The target is a cupin domain-containing protein from Alphaproteobacteria.

Target sequence: MSKNASMKSTPKQASTEVSNPASADLWLGLQVRAMRKSAGLSLKELAEKAGLSIGMISQIERGAASPSIRSLRQISEALKVPTSLFFQEGDIPPANEIGRIVRNNARRIMMLRQNGVSKELLTPDFSGTVELLLIRLEPGGTSGPEYYTHKGEEAGLVLCGAIKLWVEEDSYILKAGDSFRFKSTLPHRYCSASDEVTEVLWVDTPPYY

Starting antibody Fv, numbered sequentially along each chain: VH: DVQLKQSGPGLVQPSQSLSITCTVSGFSLTIFDVHWVRQSPGKGLEWLGVILFSGSTKYNAAFISRLTISKDNSKSQVFFKMNSLQANDTGIYYCGREGAPGEIDYWGQGTSVTVSS VL: DIQMTQTTSSLSASLGDRVTISCRASQDIYNLLNWYQQKPDGTVKLLIYYAKKLFSGVPSRFSGSGSGTDYSLTISNLEQEDIATYFCQQSASTPYTFGGGTKLEIK

Predicted complex (target, then binder):
């Protein structure tokens, strides 16, 4: 089933959704700054621990840049916090849906707008053995220039648009209806390959975030 | 800041080898790919090859018999060696980092190579 | 291999002009098209990536357009510093191939 036309016309309804790219990145940046200060770290100390430049950390904290997926993980590890803290909260579900059902208008969202990426958590939380995400790429959207790895295995289905996916030493352009699976310990990265929005249903086991 | 700085000889005798070292800073060779490109008067810009994050290489078929690209991750250096140079190998040789959608986002300053006839 | 064609090998224009440089790919490259500027001293810089995105630090008078197989670079309000050779390049598949270049001169 194609969703291309409906996705262009359907606005996202989340209680914490922001419409301004700078505001979305600023929320993430303020989280990083708060966690850094709580840990008693200077910008230099966080940069050293994360293996990033001081300038990069400063830009991220001010909302002037989005971190790559790899950089986000490195920052989380340096701060000793779970990456789940970078997803904005959704609405509280009814009691009989807690832990089971995620409604379209109540998804937790991570926005990396200056990288052209958003990720919506489609599973109720990060505690199960399976994590399902809707990843949206604007034209030119990307995980970042770096290859990255993590434990487990991942699979996905391109719902609309097209994605260029690098896995190890090969790359592939995948169009709507194409799917993939690979071990997450293989270095990987991705970017949009479409002049329209790309949506990918993405599964990780165990949860990456 | 991301930088690629090139060194190596500018004048080469026919049938000699060309060696260029590309020293990088601001990023890790273990998670980025580095490309080599040359410009010659007769062919414009020509892709020569890439050394991948893993250390594996891909070469332009026209150069595979005489080109070797290697690296030392701990020294942040990529090494370019091309054997059996001839006059038509005269040109400017560049290293460059691959960016997020595969563009070469940062370039070395170039190494001007003249093969005397 | 994907062939990249820039049909115009040289252009002359006046300061303040708008110039458009065309690039055609032999097959769809999915907007994975990049534009580079090579100055007379040999330095090369990225201008535009992903067909239309302006690289950091590049003046806004540069813009990219196109999709599929047909792409263009536009320079508005031409300045003296824009004397250079301009190359398109595809990054859809290796080998990453370049167009033949378009040399821009100021009258």
């Amino acid at each position: 089933m194609s969703k291309n036309a409906s996705m262009k016309s359907t606005p996202k309804q989340a209680s914490t959704e922001v419409s301004n790219p700078a505001s979305a990145d600023l929320w993430l940046g303020l989280q990083v700054r708060a966690m850094r200060k709580s840990a008693g770290l200077s910008l230099k100390e966080l940069a050293e621990k994360a293996g990033l430049s001081i300038g990069m950390i400063s830009q991220i904290e001010r909302g002037a840049a989005s971190p790559s997926i790899r950089s986000l993980r490195q920052i989380s590890e340096a701060l000793k916090v779970p990456t789940s803290l970078f997803f904005q909260e959704g609405d509280i579900p009814p009691a009989n849906e807690i832990g089971r059902i995620v409604r379209n208008n109540a998804r937790r969202i991570m926005m990396l707008r200056q990288n052209g990426v958003s990720k919506e958590l489609l599973t109720p939380d990060f505690s199960g053995t399976v994590e399902l995400l809707l990843i949206r790429l604007e034209p030119g959207g990307t995980s970042g220039p770096e290859y990255y790895t993590h434990k487990g295995e991942e699979a996905g289905l391109v719902l609309c648009g097209a994605i260029k996916l690098w896995v190890e030493e090969d790359s592939y352009i995948l169009k709507a209806g194409d799917s993939f699976r690979f071990k997450s310990t293989l270095p990987h990265r991705y970017c949009s390959a479409s002049d329209e929005v790309t949506e990918v249903l993405w599964v990780d086991t165990p949860p990456y975030y | 800041d991301v930088q690629l700085k090139q060194s190596g000889p500018g004048l080469v005798q026919p049938s000699q080898s060309l060696s260029i070292t590309c020293t990088v800073s601001g990023f890790s060779l273990t998670i980025f790919d580095v490309h080599w490109v040359r410009q010659s008067p007769g062919k414009g810009l020509e892709w020569l090859g890439v050394i991948l994050f893993s250390g594996s290489t891909k070469y332009n078929a026209a150069f595979i018999s005489r080109l070797t690209i290697s690296k030392d991750n701990s020294k942040s250096q990529v090494f370019f060696k091309m054997n059996s140079l001839q006059a038509n190998d005269t040109g400017i040789y560049y290293c460059g980092r691959e960016g997020a959608p595969g563009e070469i986002d940062y370039w070395g300053q170039g190494t001007s190579v003249t093969v005397s006839s | 291999d994907i062939q990249m064609t820039q049909t115009t090998s040289s252009l002359s224009a006046s300061l303040g002009d708008r110039v458009t440089i065309s690039c055609r790919a032999s097959q769809d490259i999915y907007n994975l098209l990049n534009w580079y500027q090579q100055k007379p001293d040999g330095t090369v810089k990225l201008l535009i990536y992903y067909a239309k995105k302006l690289f950091s630090g590049v003046p806004s008078r540069f813009s990219g357009s196109g999709s599929g197989t047909d792409y263009s670079l536009t320079i508005s309000n031409l300045e003296q510093e824009d004397i250079a050779t301009y190359f398109c390049q595809q990054s859809a598949s290796t080998p990453y191939t370049f167009g033949g270049g378009t040399k821009l001169e100021i009258k």

All structures and binding effects here are model predictions, not experimental findings.

Heavy-chain I31G/L52F/F53H with light-chain K53Q is likely, relative to the starting design, detrimental to binding. Gly31 keeps the backbone hydrogen bond to target Tyr147 but loses the side chain that lay against Arg70 and Glu146. Phe52 meets Glu169 as the leucine did, while His53 keeps Tyr147 and Pro187 but lets go of Glu168. Light-chain Gln53 trades contact with Gly140 for a graze of Pro139. Thinner packing may explain the loss, though no swap is isolated.

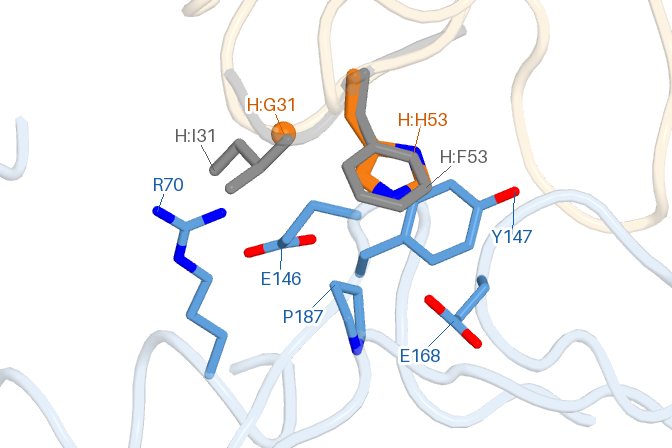
Heavy-chain I31G/F53H near target Arg70, Glu146, Tyr147, Glu168 and Pro187, with old side chains gray, new ones orange and target residues blue. Here and below, any dashes link polar atoms that lie close in one sampled model; only those that persist from model to model count as bonds in the text.

Consider light-chain Y50M/S91D, which the model expects to worsen binding. Tyr50, in CDR-L2, lies against target Pro139 and Gly140 and hydrogen-bonds along the Ser192 to Ser194 stretch. Methionine offers some packing but, lacking a hydroxyl, none of those bonds. Asp91 keeps the backbone bond to target Lys164, but neighboring Ala92 loses its own, and heavy-chain Ile31 loses its bond to Tyr147. New bonds from light-chain Lys53 to the target backbone apparently do not compensate.

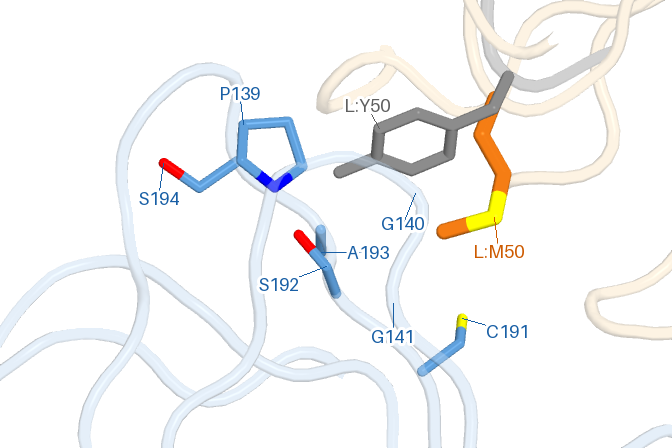
Light-chain Y50M beside target Pro139, Gly140 and Cys191 to Ser194.

Note: heavy-chain D33F/L52R is expected to weaken the complex greatly. The model cannot place this binder reliably, so only the old contacts offer clues. Asp33, in CDR-H1, hydrogen-bonds to target Tyr147 and forms a salt bridge with Arg189, and phenylalanine can do neither. Arginine might seem suited to target Glu169, which Leu52 touches, but any benefit is hidden.

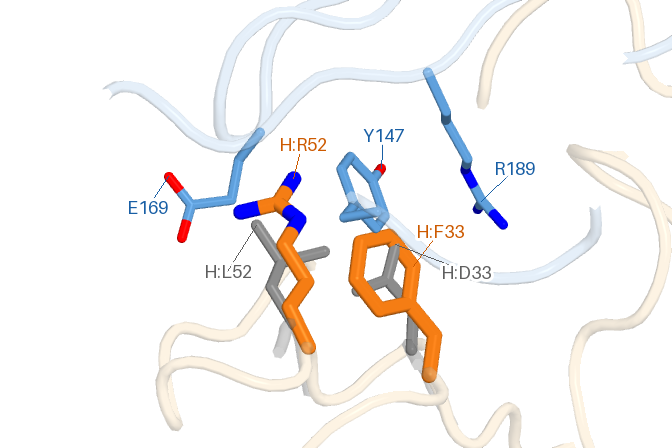
Heavy-chain D33F/L52R with target Tyr147, Glu169 and Arg189.

After heavy-chain I31T/L52Y/G102D and light-chain Y30F, the binder is predicted to show a large loss in affinity, with no dependable binding geometry. Light-chain Tyr30 rests against target Ile173, Lys175 and Ala193, and phenylalanine lacks the hydroxyl to bond with Lys175. Heavy-chain positions 31 and 52 become more polar, and Asp102 puts a charge where glycine just brushed target Trp166. Any of these could contribute.

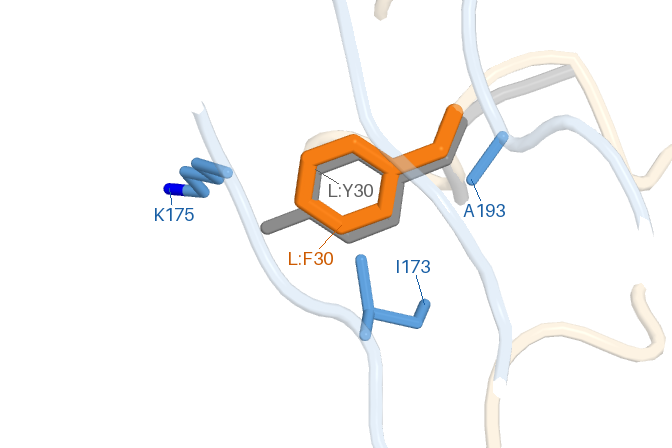
Light-chain Y30F beside target Ile173, Lys175 and Ala193.

Introduced into the binder, heavy-chain F32V/F53K/P101E with light-chain Y50L gives a predicted affinity that is severely compromised, and the docking is uncertain. Three aromatic rings go at once: heavy-chain Phe32 from target Pro145 and Glu146, heavy-chain Phe53 from Tyr147, Glu168 and Pro187, and light-chain Tyr50 from around Ser192. Glu101 also brings a charge to where proline touched target Cys191. The combined loss of flat packing surface is a plausible cause.

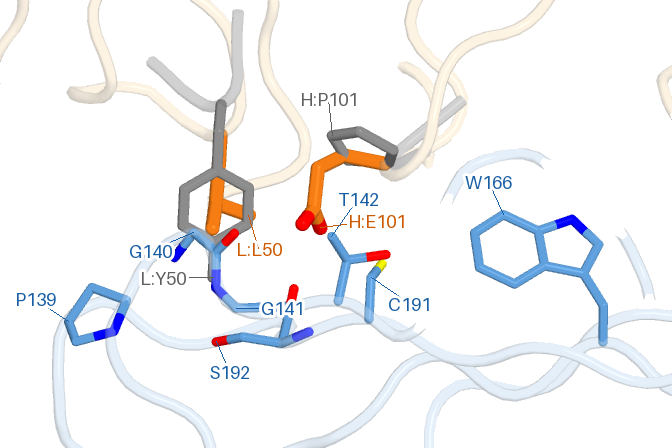
Light-chain Y50L and heavy-chain P101E near target Pro139 to Thr142, Trp166, Cys191 and Ser192.

According to the prediction, heavy-chain F32H with light-chain L32F makes the binder much worse at holding the target. No trustworthy complex emerges. Histidine offers target Pro145 and Glu146 a smaller, more polar ring. Light-chain Leu32 sits just within reach of target Lys164, Ile173, Cys191 and Ser192, and a rigid phenyl ring may not fit among them.

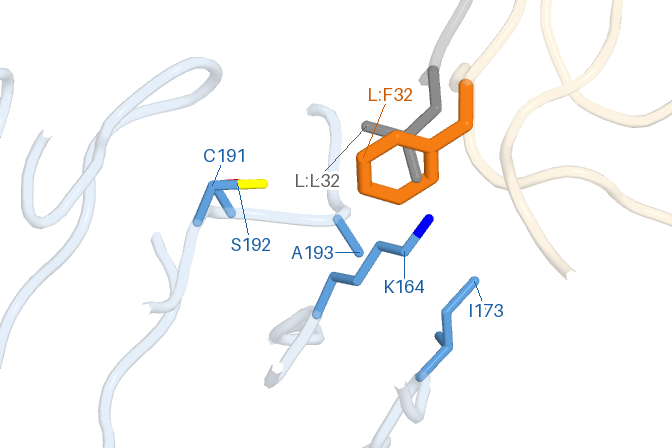
Light-chain L32F among target Lys164, Ile173, Cys191, Ser192 and Ala193.

Heavy-chain F32A/D33G is likely, relative to the best design so far, highly detrimental to binding, and the binder's position is left unresolved. These swaps strip adjacent CDR-H1 side chains, removing the ring against target Pro145 and Glu146 and the carboxylate that engaged Tyr147 and Arg189. Glycine may also loosen the loop.

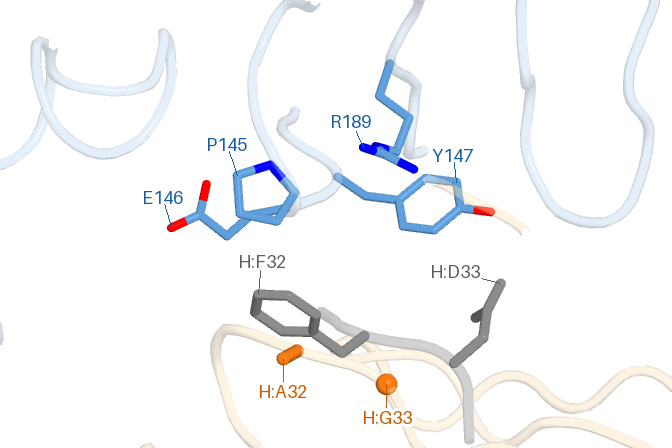
Heavy-chain F32A/D33G opposite target Pro145, Glu146, Tyr147 and Arg189.

Consider heavy-chain F53Y/S56T, which is predicted to worsen binding sharply. Both CDR-H2 swaps are conservative: Tyr53 still meets target Tyr147, Glu168 and Pro187, and Thr56 keeps the hydrogen bond to Glu169 while adding some packing. Elsewhere, heavy-chain Ile31 loses its backbone bond to Tyr147 and Ala100 leaves Thr142. The added bulk may shift the heavy chain, but the contacts do not account for so large a drop.

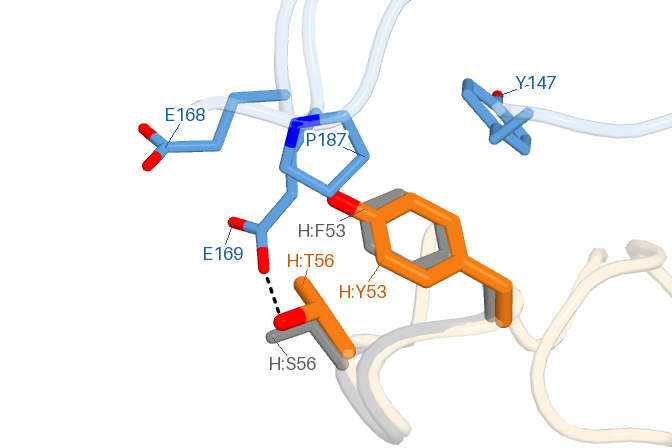
Heavy-chain F53Y/S56T with target Tyr147, Glu168, Glu169 and Pro187.

Note: heavy-chain I31N/D33I with light-chain L32F/K53F is expected to weaken the complex greatly. The model settles on no convincing arrangement. Isoleucine cannot reproduce the polar bonds of heavy-chain Asp33 to target Tyr147 and Arg189, and light-chain position 32 again carries a ring. Both echo earlier losses, although the swaps at heavy-chain Ile31, by target Glu146, and light-chain Lys53, by Gly140, may also matter.

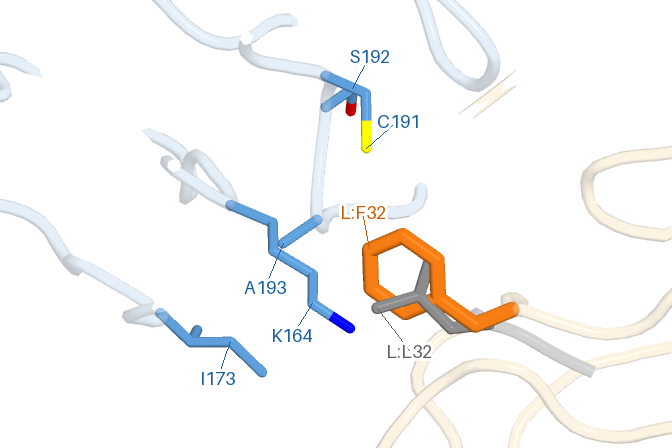
Light-chain L32F near target Lys164, Ile173 and Cys191 to Ala193.

After heavy-chain F32Y/S54F and light-chain L32F/K53P, the binder should show a steep loss in computed affinity, with its placement in doubt. Phe54 gives up the serine's hydrogen bond to target Glu169, and heavy-chain Tyr32 adds a hydroxyl near Pro145 and Glu146. Proline may distort CDR-L2 beside target Gly140. Light-chain L32F recurs as a suspect, but never on its own.

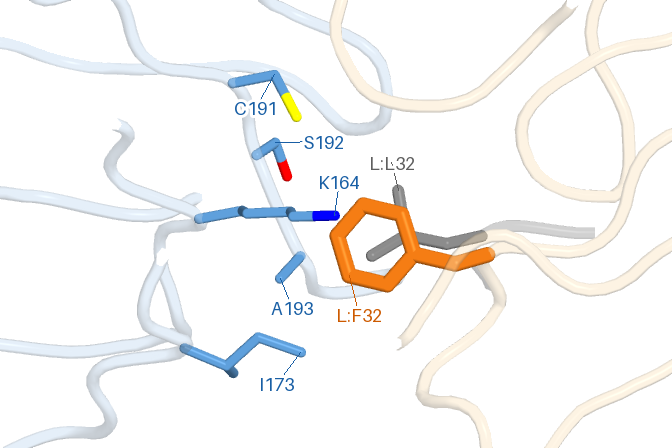
Light-chain L32F, laid onto the earlier design's pose, with target Lys164, Ile173 and Cys191 to Ala193.

Introduced together, heavy-chain F32L/F53H and light-chain Y30R/L32Y give a modelled affinity that is badly compromised, without a reliable structure for the complex. Heavy-chain Leu32 lacks the flat face that met target Pro145, and His53 shrinks the ring beside Tyr147. Light-chain Arg30 brings positive charge near target Lys175, while Tyr32 is another bulky replacement for leucine. Repulsion, crowding and lost packing are all possible.

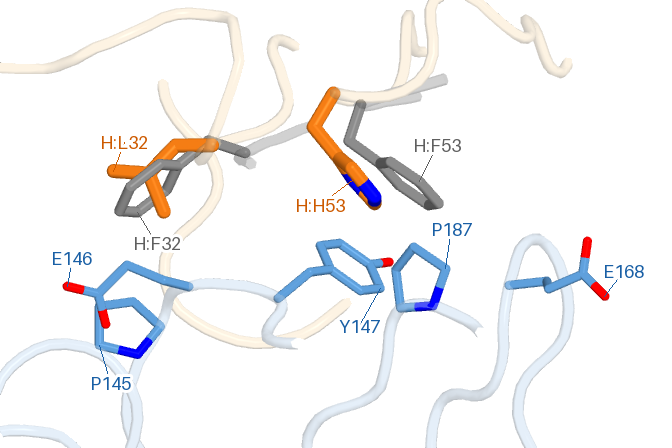
Heavy-chain F32L/F53H, laid onto the earlier design's pose, with target Pro145 to Tyr147, Glu168 and Pro187.

According to the prediction, heavy-chain P101F with light-chain N31L makes the binder better at holding the target. Pro101, in CDR-H3, touched only target Cys191, whereas phenylalanine also spreads over Gly140, Gly141 and Thr142. Glycines leave the backbone exposed, which suits a flat ring. Light-chain Leu31 settles against target Ser194 and Asp195, which asparagine only skimmed, and Leu32 now rests against Lys164. The extra packing seems to outweigh a lost bond from light-chain Tyr50 to the Ser192 backbone. Both swaps carry forward in what is now the best design so far.

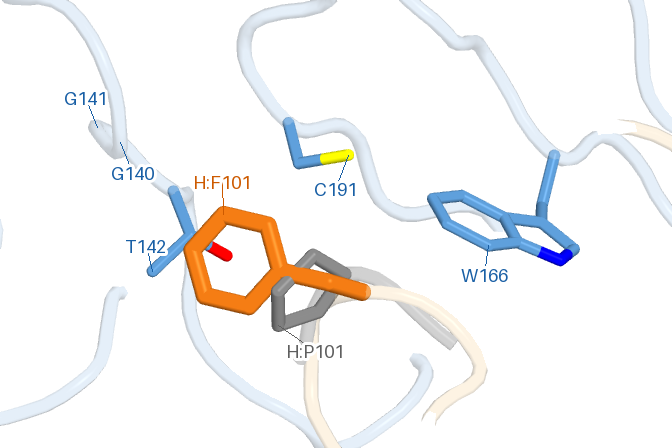
Heavy-chain P101F with target Gly140, Gly141, Thr142, Trp166 and Cys191.

Heavy-chain G102L with light-chain L31F is likely, relative to the best design so far, very detrimental to binding. The model finds no credible way to dock it. Light-chain Phe31 may be too large for the spot leucine fills by target Ser194 and Asp195. Alternatively, heavy-chain position 102, near target Trp166, may need glycine's small size or flexibility, which would also fit the earlier loss with aspartate.

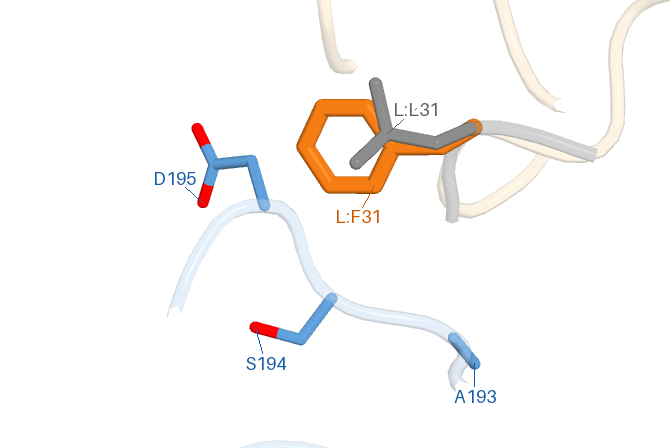
Light-chain L31F beside target Ala193, Ser194 and Asp195.

Consider heavy-chain I31K/L52F/F53H/S56K, which the model expects to improve binding. Lys56 replaces the serine's hydrogen bond to target Glu169 with a salt bridge, and Phe52 lies against the same glutamate. Lys31 leaves Arg70 but keeps the Glu146 contact and the backbone bond to Tyr147. This time His53 retains Tyr147, Glu168 and Pro187. Elsewhere in the heavy chain, Glu98 gains a bond to Trp166 and Ala100 reaches Gly144, while Asp33 loses its salt bridge to Arg189 and Lys58 its bond to the Glu169 backbone.

L52F/F53H also appeared in the first design, which lost ground, so the lysines may be what helps on this acidic surface, though the background has changed too. All four swaps join the best design so far.

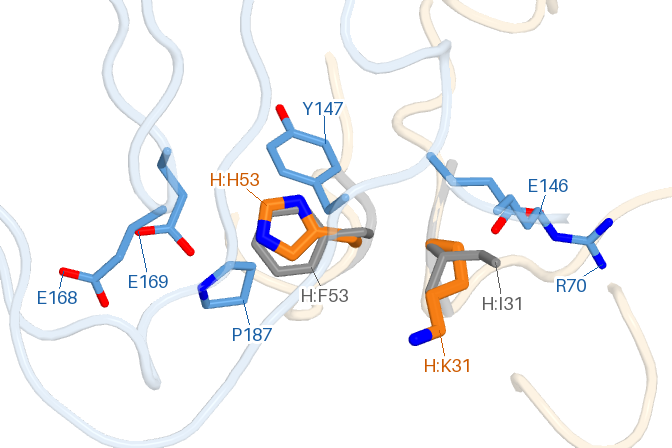
Heavy-chain I31K/F53H near target Arg70, Glu146, Tyr147, Glu168, Glu169 and Pro187.

Note: heavy-chain H53R with light-chain Y30V/L31R/Y96E is expected to weaken the complex. Heavy-chain Arg53 loses target Glu168 despite their opposite charges. In the light chain, Val30 reaches Ala193 but not Ile173 or Lys175, Arg31 forms a salt bridge with Asp195 but leaves Ser194, and Glu96 drops the tyrosine's hydrogen bond to Lys164. Heavy-chain Lys58 gains bonds to Glu169 and Asp170, while Ala100 loses its backbone bond to Arg189. The new charge pairs apparently cannot repay the lost packing and hydrogen bonds.

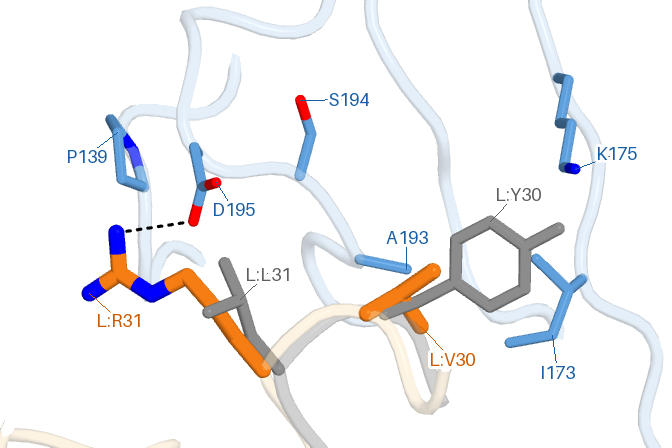
Light-chain Y30V/L31R near target Ile173, Lys175 and Ala193 to Asp195.

After heavy-chain G99K/F101Y and light-chain Y50K/S91L, the binder is predicted to show a large loss in affinity, and its orientation is unclear. Heavy-chain Gly99 and light-chain Ser91 bond through their backbones to target Arg189 and Lys164, so larger side chains may disrupt a close approach. Light-chain Lys50 removes the ring beside Pro139, Gly140 and Ser192, and heavy-chain Tyr101 adds a hydroxyl that may not fit near Thr142.

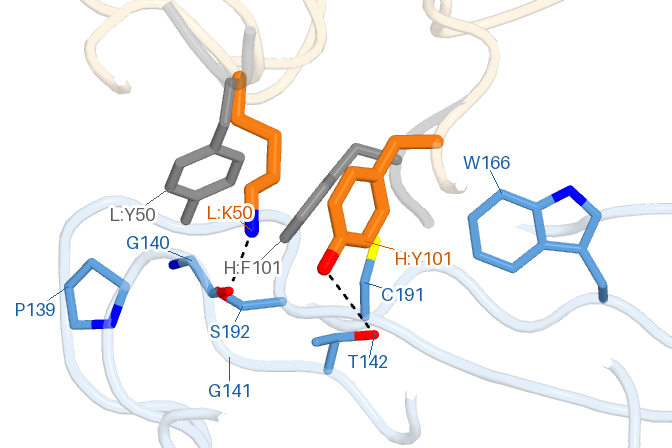
Heavy-chain F101Y and light-chain Y50K with target Pro139 to Thr142, Trp166, Cys191 and Ser192.

The best design overall carries heavy-chain I31K/L52F/F53H/S56K/P101F and light-chain N31L. Its interface is modelled with confidence, and it is predicted to bind far better than the start.

Final sequence: VH: DVQLKQSGPGLVQPSQSLSITCTVSGFSLTKFDVHWVRQSPGKGLEWLGVIFHSGKTKYNAAFISRLTISKDNSKSQVFFKMNSLQANDTGIYYCGREGAFGEIDYWGQGTSVTVSS VL: DIQMTQTTSSLSASLGDRVTISCRASQDIYLLLNWYQQKPDGTVKLLIYYAKKLFSGVPSRFSGSGSGTDYSLTISNLEQEDIATYFCQQSASTPYTFGGGTKLEIK

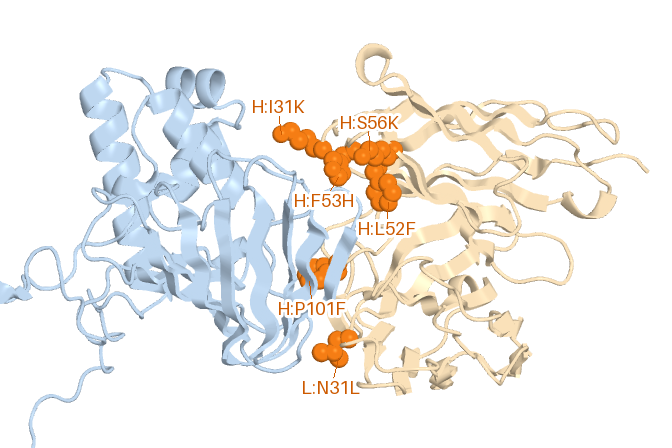
The whole final complex, with the target pale blue, the binder pale orange and side chains that differ from the start as orange spheres.

For this target, the predictions favor aromatic packing on exposed loops, supported by polar anchors, with the caution that every swap was tested in combination. In the heavy chain, they favor Phe32 against target Pro145 and Glu146, Asp33 bonded to Tyr147, and Glu98 paired with Arg189. Phenylalanine suits position 101, over target Gly140, Thr142 and Cys191. The acidic patches appear to welcome Lys31 near Glu146 and Lys56 at Glu169, alongside Phe52, the hydroxyl of Ser54 and a compact ring at 53.

In the light chain, they favor Tyr30 against target Ile173 and Lys175, Tyr50 around Gly140 and Ser192, and leucine at both 31 and 32. Ser91, Ala92 and Tyr96 supply hydrogen bonds to target Lys164.

The predictions argue against replacing heavy-chain Phe32 or Asp33 or the light-chain tyrosines at 30 and 50. They also discourage rings at light-chain 31 and 32, added bulk at heavy-chain Gly99, Gly102 or light-chain Ser91, and salt bridges gained at the expense of existing packing.